# Reading a nanobody interface on a PqqD family protein

The target is a PqqD family protein from Deinococcus, possibly a single domain of it. The binding site spans short strands, the loops beside them and a neighbouring helical surface. The binder is a 125-residue nanobody, numbered sequentially rather than by an antibody scheme.

Target sequence: MNQKYEVNPDVLVTDLDDELALLDPHTSRMYTLNAVGRAIWQALRVGGKREDQLVQVVTQEFDVAASQAQADIRTLLGDLDREGLVRRV

Starting nanobody: QVQLVESGGGSVQAGGSLRLSCVASGDTSSIYAMGWFRQAPGKEREGVAALTTGSGNAYYADSVKGRFTVSLDNAKNTVYLQMNSLKPEDTALYYCAAKGSGLLVLLFDDSYDYWGQGTQVTVSA

Modelled complex:
């Protein structure tokens, strides 16, 4: 899988301990990410990441099987891309 | 699968209080967030209040801030909406909703996966 994603730099972020609040200033929509989603977002902020790289981040930090992490990451990236919170690179 | 059952609705005079309850059953360990929505006759359904089940952070519509409080009792799998200083414009069918996984758009009904049947709140002038 060669597709990489990076965060949309326009998104405003507030760190709330094990939760992240995101605000899209163009739509005024507010979103939340739980601890796993927060870890994914923070990894994407460092630089563009492939899905398999994000699986590695999640399985190293959380007690979750790689197949479950991959399914959850795929769903989250689809949602984030649909909402314009990440960009394909 | 998650089932949500609301209760506590009723009729009250303006300035009064009501407490709504929503009991969750089924696979409740997968629930990331719970919230309350309302729909007045002829109006679109709108978000009222929500909380995340891990952190307990609560979020409110501007129209209810300072008057309504959402809370969670994890032992009973129950979310509450305490409604104080009620106004006639609070009259609506109130729904409980829950989010399993994925991205949550706060107070946006299309973001929520599970819904209760609703409980009626009527506030007399």
């Amino acid at each position: 899988m060669n597709q990489k994603y990076e965060v949309n730099p326009d998104v405003l972020v507030t760190d709330l301990d094990d939760e992240l609040a995101l605000l899209d200033p163009h739509t005024s929509r507010m979103y939340t990410l739980n601890a796993v989603g927060r870890a994914i977002w923070q990894a994407l902020r460092v630089g563009g990441k492939r899905e398999d790289q994000l699986v590695q981040v999640v399985t190293q930090e959380f007690d979750v099987a790689a197949s479950q992490a991959q399914a959850d990451i795929r769903t989250l990236l689809g949602d984030l891309d649909r909402e314009g919170l990440v960009r394909r690179v | 699968q998650v089932q949500l059952v609301e209760s506590g609705g009723g009729s009250v005079q303006a300035g009064g209080s009501l407490r709504l309850s929503c009991v969750a059953s089924g696979d409740t360990s997968s629930i990331y967030a719970m919230g309350w929505f309302r729909q007045a006759p002829g109006k679109e359904r709108e978000g009222v209040a929500a909380l995340t089940t891990g952190s307990g952070n609560a979020y409110y519509a501007d129209s209810v801030k300072g008057r309504f409080t959402v809370s969670l009792d994890n032992a009973k799998n129950t979310v509450y909406l305490q409604m104080n200083s009620l106004k006639p414009e609070d009259t609506a069918l109130y729904y409980c909703a829950a989010k399993g996984s994925g991205l949550l758009v706060l107070l946006f009904d299309d973001s929520y996966d599970y819904w209760g049947q609703g409980t009626q709140v009527t506030v007399s002038a």

Every structure here is computed, and every verdict on binding comes from a predicted score for the interface, not from a measurement.

In the starting model, the binder's CDR3 loop runs along the target's strand at Met30 to Thr32, pairing backbone with backbone. CDR2 gathers around the target's Glu19, and Tyr32 of CDR1 reaches the target's Thr32 to Asn34. Each trial mutates the running best, which begins as this design.

## Trial 1

Three mutations come together: threonine 52 to valine in CDR2, and valine 105 to glutamine and leucine 106 to threonine in CDR3. Binder Thr52 hydrogen-bonds to target Glu19. Binder Val105 rests on target Arg29 and Tyr31, while binder Leu106 lies against target Met30 and Thr32, pairing with the Met30 backbone.

The variant scores above the start and becomes the running best. The pose shifts, so that binder Gln105 pairs with the backbone of target Thr32 and binder Thr106 meets target Tyr31. Binder Leu103 leaves target Tyr31 and Asp79 for Asn34 and Val36, and binder Val52 touches target Glu19 without a hydrogen bond. The reseated CDR3 may explain the gain, but no single mutation can take credit.

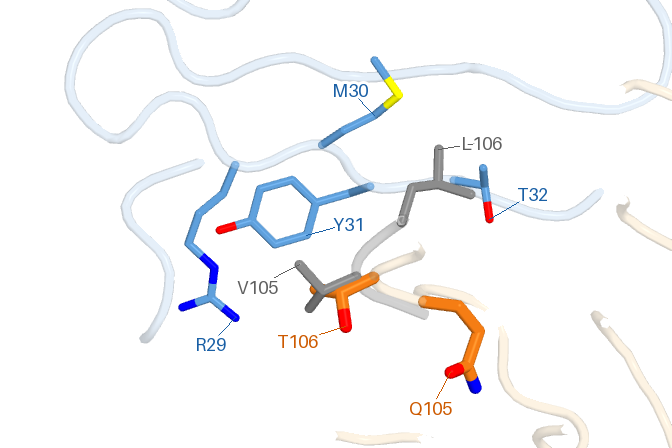
Valine 105 to glutamine and leucine 106 to threonine near target Arg29 to Thr32, with the old binder overlaid on the new pose, old side chains gray, new ones orange and target residues blue. Dashes in these pictures mark polar contacts in a single prediction; the text counts only contacts that most of the models share.

## Trial 2

The mutation is serine 55 to asparagine, in CDR2, where the serine hydrogen-bonds to target Glu19.

This is expected to hurt badly and is dropped. The model finds no reliable placement for the binder. Asparagine can also donate hydrogen bonds, so serine's small size and exact geometry may be what matters.

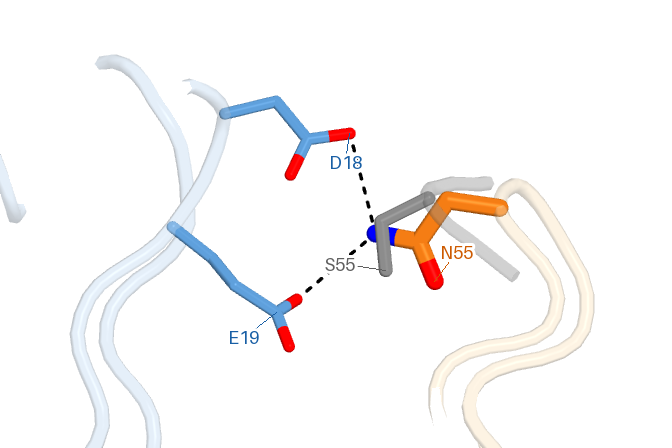
Serine 55 to asparagine beside target Asp18 and Glu19.

## Trial 3

Also in CDR2, asparagine 57 to aspartate alters a residue that lies against target Leu16 and hydrogen-bonds to Glu19.

The variant scores far below the running best, with no trustworthy pose. Aspartate keeps the shape but replaces a hydrogen-bond donor with a negative charge, which the target's glutamate probably repels.

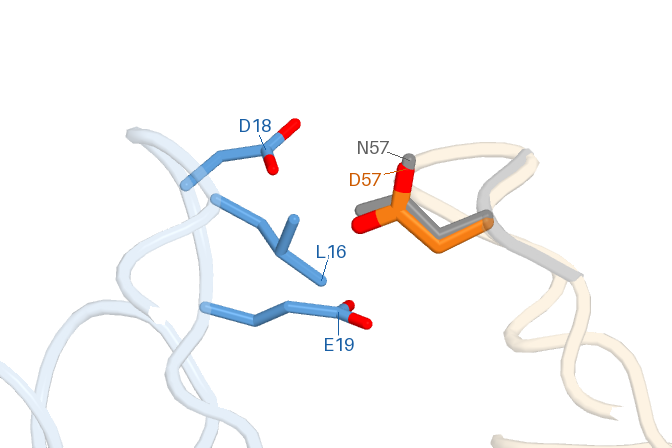
Asparagine 57 to aspartate near target Leu16, Asp18 and Glu19, with the variant overlaid on the earlier pose.

## Trial 4

CDR3 receives serine 101 to asparagine and threonine 106 to arginine. The serine has no consistent target contact, and the threonine rests on target Tyr31.

The pair is predicted to stabilize the complex and is carried forward. Binder Arg106 keeps the contact with target Tyr31 and forms a salt bridge with Glu83, despite lying near the positive Arg29. Binder Asn101 only grazes target Asn34. Binder Leu107 gains backbone pairing with target Met30, while binder Asp109 loses a salt bridge to target Arg29. The new charge pair is a plausible cause, though the mutations are not separated.

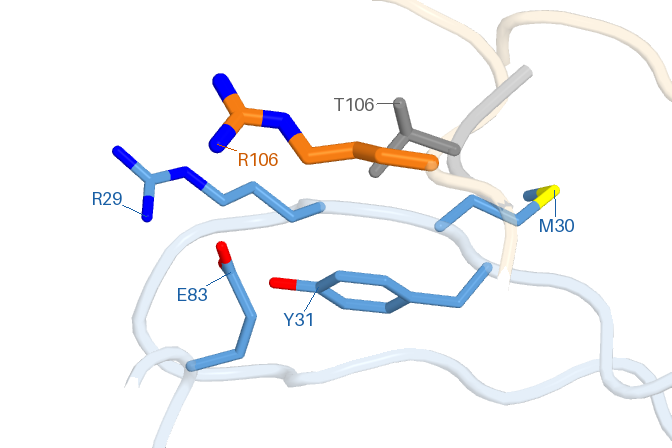
Threonine 106 to arginine among target Arg29, Met30, Tyr31 and Glu83.

## Trial 5

This trial combines tyrosine 59 to serine, leucine 103 to serine and arginine 106 to leucine. Binder Tyr59, in CDR2, covers target Leu16, Ala21, Met30 and Thr32 and hydrogen-bonds to Glu19. Binder Leu103 nestles among target Asn34, Val36, Asp72 and Leu76, and binder Arg106 bridges to target Glu83.

The set is expected to hurt severely and is discarded. No dependable pose emerges. Removing two large packing groups and a salt bridge probably strips away too much.

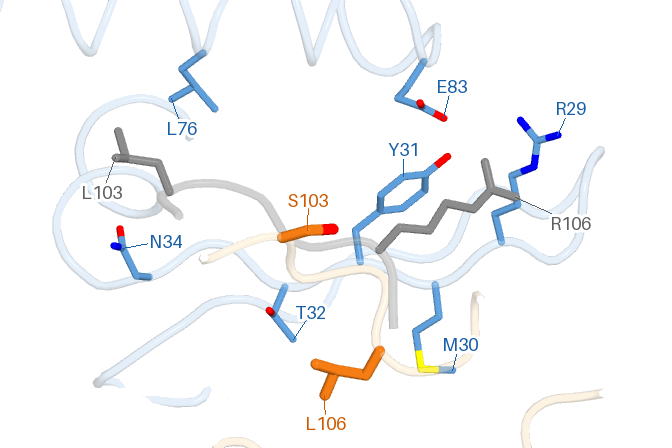
Leucine 103 to serine and arginine 106 to leucine, overlaid on the earlier pose, with target residues including Tyr31, Asn34, Leu76 and Glu83.

## Trial 6

Serine 55 to proline replaces the binder hydroxyl that bonds to target Glu19.

The result scores far below the running best. Proline only brushes target Glu19, and a new hydrogen bond to that residue from binder Tyr32 evidently does not compensate. Proline has no donor and constrains the backbone, either of which could matter.

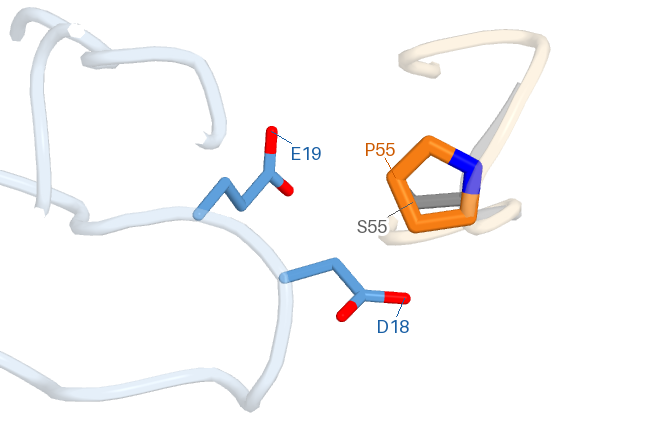
Serine 55 to proline next to target Asp18 and Glu19.

## Trial 7

Asparagine 57 to glutamate accompanies leucine 107 to serine. The asparagine contacts target Leu16 and Glu19. The leucine, in CDR3, covers target Met30 and Thr32 and pairs with the Met30 backbone.

Together they are predicted to destabilize the complex greatly, leaving its arrangement uncertain. Charge repulsion, as suspected in trial 3, and lost hydrophobic cover are both plausible causes.

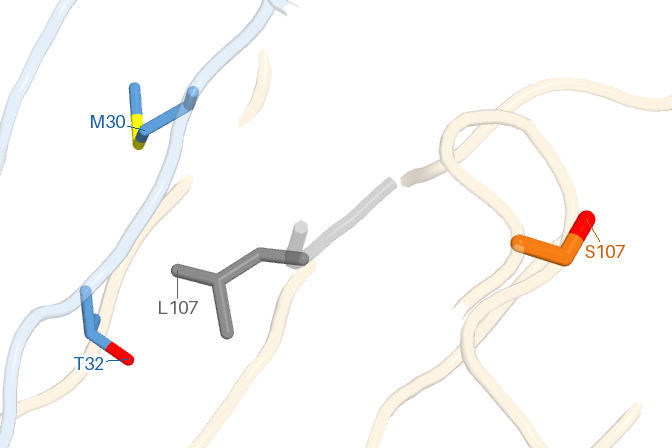
Leucine 107 to serine by target Met30 and Thr32, with the variant overlaid on the earlier pose.

## Trial 8

The mutations are serine 55 to histidine, glycine 102 to asparagine and leucine 107 to glutamine. These binder residues respectively bond to target Glu19, bond through the backbone to Asn34, and lie on Met30 and Thr32.

This variant falls far below the running best in score, and cannot be placed with confidence. Other replacements of binder Ser55 are costly on their own, so this trial says little about the two CDR3 mutations.

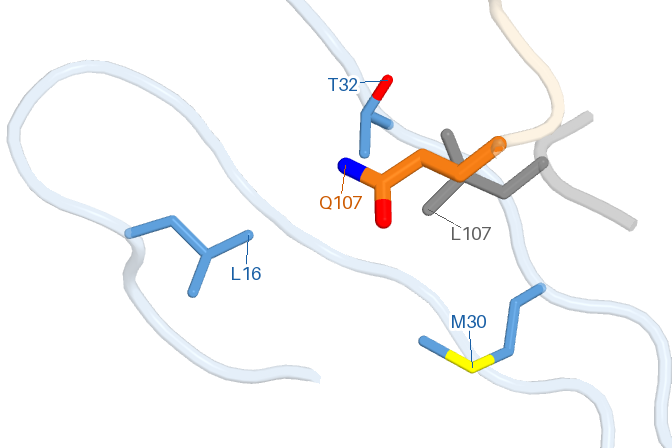
Leucine 107 to glutamine near target Leu16, Met30 and Thr32.

## Trial 9

Asparagine 57 to arginine puts a positive charge where the binder touches target Leu16 and hydrogen-bonds to Glu19.

It is expected to hurt a great deal and is not kept. The arginine forms a salt bridge with target Asp18 and bonds to the Leu16 backbone, but the hydrogen bond to Glu19 disappears. With both charges faring poorly, the position seems to need asparagine's particular fit to the glutamate. An added salt bridge does not guarantee a better design.

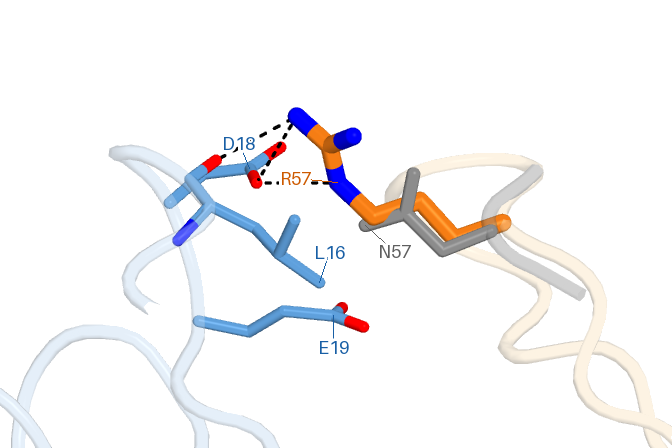
Asparagine 57 to arginine with target Leu16, Asp18 and Glu19.

## Trial 10

Leucine 104 to glutamate joins glutamine 105 to methionine in CDR3. The leucine sits among target Tyr31, Leu33, Asp79, Leu80 and Leu85, while the glutamine pairs with the backbone of target Thr32.

The prediction is a strongly destabilized complex with no reliable pose. Burying a carboxylate in a mostly hydrophobic pocket beside target Asp79 is the likelier problem, though methionine is not tested alone.

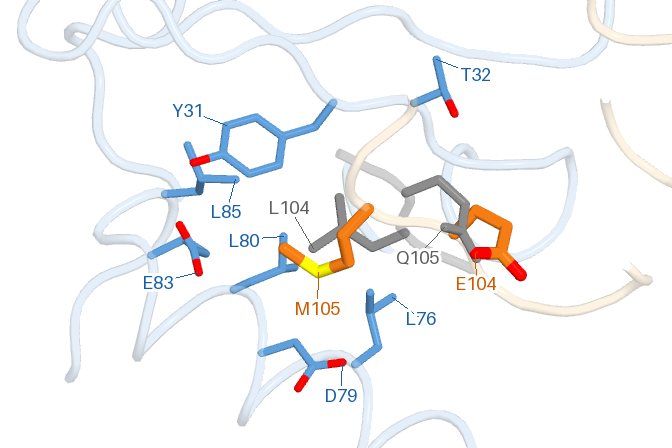
Leucine 104 to glutamate and glutamine 105 to methionine, with target residues including Tyr31, Thr32, Asp79 and Leu80.

## Trial 11

Here tyrosine 32 to leucine comes with glycine 102 to valine and leucine 103 to valine. Binder Tyr32 hydrogen-bonds to target Thr32. The other two bond through their backbones to target Asn34, and the leucine also reaches Val36, Asp72 and Leu76.

The trio scores far below the running best, and its binding mode is unresolved. Adjacent branched valines may distort the loop, but the lost hydroxyl or the shorter reach at 103 could also contribute.

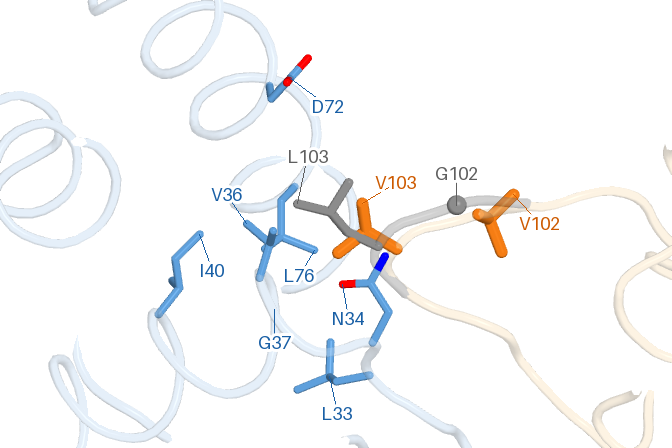
Glycine 102 to valine and leucine 103 to valine, with target residues including Asn34, Val36, Asp72 and Leu76.

## Trial 12

Leucine 103 to tyrosine enlarges the binder side chain lying against target Asn34, Val36, Asp72 and Leu76.

The variant scores about level with the running best, so leucine stays. Tyrosine preserves the backbone bond to target Asn34 and most of the packing, and adds a hydrogen bond to Asp72. This spot apparently has room for a ring, though the extra bond brings no clear predicted benefit.

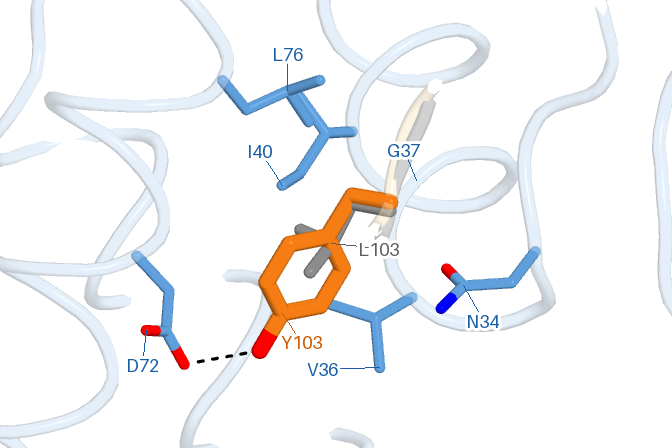
Leucine 103 to tyrosine among target residues including Asn34, Val36, Asp72 and Leu76.

## Trial 13

Glutamine 105 to valine restores the starting residue at a position that pairs with the backbone of target Thr32.

The reversal is expected to help and enters the running best. The pairing persists, and binder Leu107 gains contact with target Tyr31. Valine favors extended strands and may steady this stretch. A mutation that arrives in a successful group, as glutamine did, need not be the best choice itself.

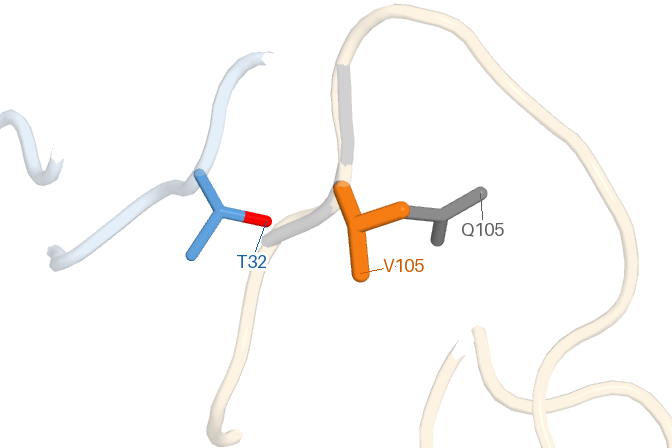
Glutamine 105 to valine opposite target Thr32.

## Trial 14

Serine 55 to lysine is paired with arginine 106 to leucine. The serine bonds to target Glu19, and the arginine rests on target Tyr31 and bridges to Glu83.

These mutations are predicted to destabilize the complex substantially and are rejected. Binder Lys55 touches target Asp18 instead of Glu19. Binder Leu106 lies on target Met30 and Tyr31 and pairs with the Met30 backbone, but the salt bridge is gone, as is binder Gly102's bond to target Asn34. Losing polar anchors in both loops probably accounts for the drop.

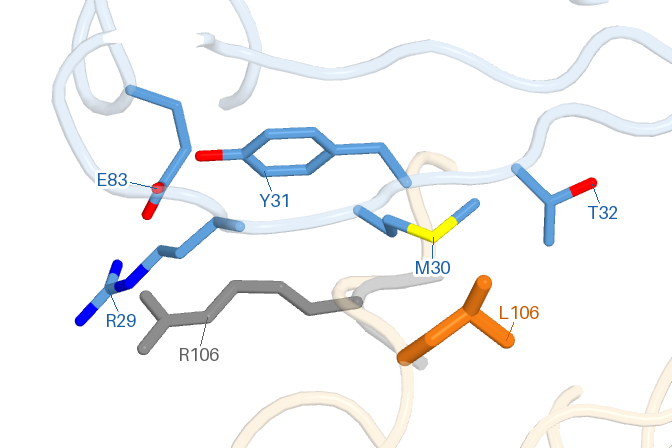
Arginine 106 to leucine near target Arg29 to Thr32 and Glu83.

## Trial 15

Glycine 102 to tyrosine and leucine 107 to tyrosine add two rings to CDR3. The glycine's backbone bonds to target Asn34, and the leucine lies across target Met30, Tyr31 and Thr32.

The variant scores far below the running best and lacks a convincing pose. Either ring might crowd the close approach of the two backbones.

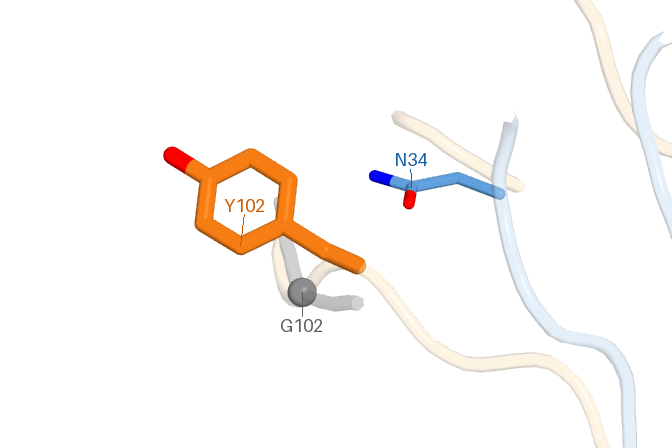
Glycine 102 to tyrosine beside target Asn34, with the variant overlaid on the earlier pose.

## Trial 16

The mutations are glycine 54 to lysine in CDR2 and glycine 102 to serine in CDR3. The first glycine has no lasting target contact, and the second bonds through its backbone to target Asn34.

Scoring above the running best, this variant takes its place. Binder Lys54 has no lasting contact either, and binder Ser102 keeps the same bond, so the contacts do not explain the gain. Less floppy loops or long-range attraction to the target's acidic residues are possibilities.

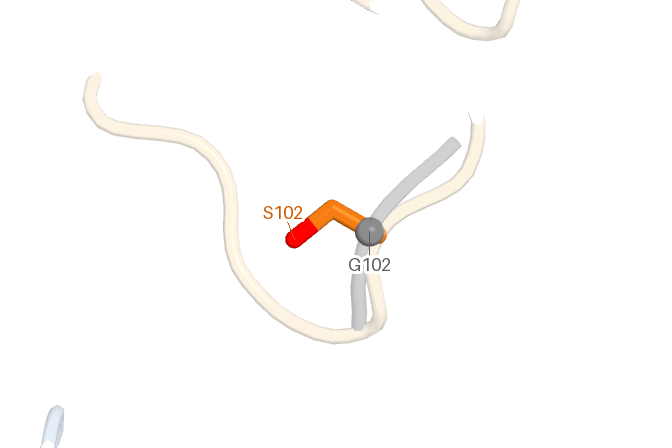
Glycine 102 to serine, with no target residue near enough to be drawn.

## Trial 17

Tyrosine 59 to leucine accompanies leucine 107 to phenylalanine. The tyrosine bonds to target Glu19 and rests on Ala21 and Met30, while the leucine spans target Met30 to Thr32.

The combination is expected to hurt considerably and is set aside. Binder Leu59 touches only target Met30, and binder Phe107 keeps the backbone pairing but loses target Tyr31. Binder Val52 and Asn57 also let go of target Glu19. Gains elsewhere, including a salt bridge from binder Lys54 to target Asp18, do not rescue it. The unravelling of the Glu19 network is the likely cost.

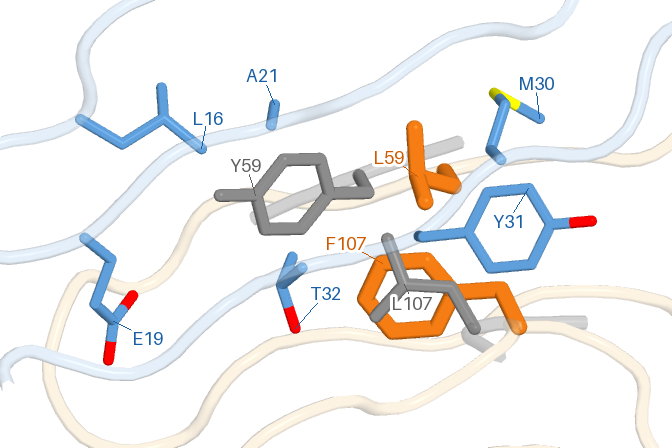
Tyrosine 59 to leucine and leucine 107 to phenylalanine, with target residues including Glu19, Ala21, Met30 and Tyr31.

## Trial 18

CDR3 takes serine 102 to asparagine, valine 105 to glutamine and leucine 107 to glutamine. Their backbones bond to target Asn34, Thr32 and Met30 respectively, and the leucine's side chain also covers the strand.

The design scores far below the running best, with no secure placement. Trial 13 already favors valine over glutamine, and added bulk at 102 or polarity at 107 may deepen the loss.

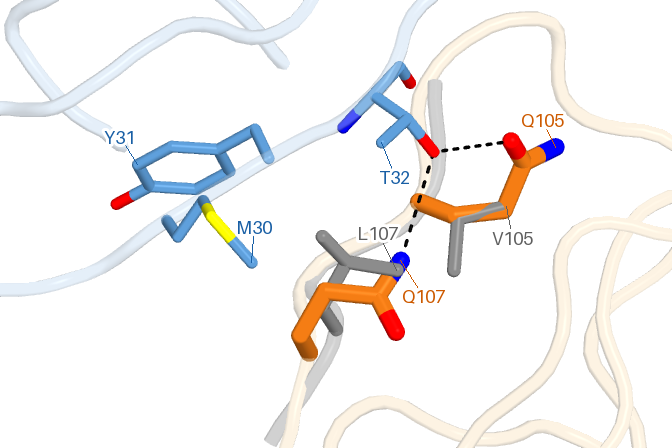
Valine 105 to glutamine and leucine 107 to glutamine along target Met30, Tyr31 and Thr32.

## What the predictions favor

The best design overall comes from trial 16. It scores far above the start and has a confidently modelled interface. It carries threonine 52 to valine, glycine 54 to lysine, serine 101 to asparagine, glycine 102 to serine and leucine 106 to arginine.

Final nanobody: QVQLVESGGGSVQAGGSLRLSCVASGDTSSIYAMGWFRQAPGKEREGVAALVTKSGNAYYADSVKGRFTVSLDNAKNTVYLQMNSLKPEDTALYYCAAKGNSLLVRLFDDSYDYWGQGTQVTVSA

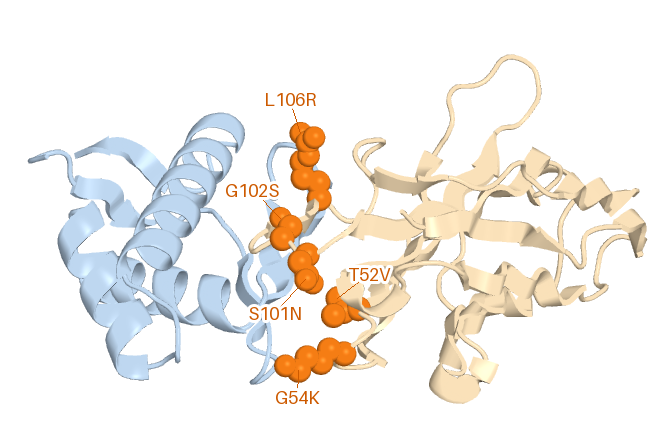
The whole final complex, with the target pale blue, the binder pale orange and side chains that differ from the start as orange spheres.

The predictions favor a CDR3 that pairs with the target's backbone at Met30, Thr32 and Asn34. Binder position 103 suits leucine or tyrosine against the target's helices, and binder Leu104 fills the hydrophobic pocket beside target Leu33 and Leu80. Valine beats glutamine at binder position 105, and arginine at 106 reaches target Glu83. A small residue at binder position 102 and leucine at 107 look safest, although alternatives are tested only in combinations.

In CDR2, the predictions favor Ser55, Asn57 and Tyr59 as neutral hydrogen-bond donors around target Glu19, with the tyrosine also covering target Ala21 and Met30. They argue against replacing Ser55, putting either charge at 57, or making the hydrophobic CDR3 anchors small or charged. Variants that gain a salt bridge to target Asp18 while giving up hydrogen bonds to Glu19 are also predicted to bind much less well.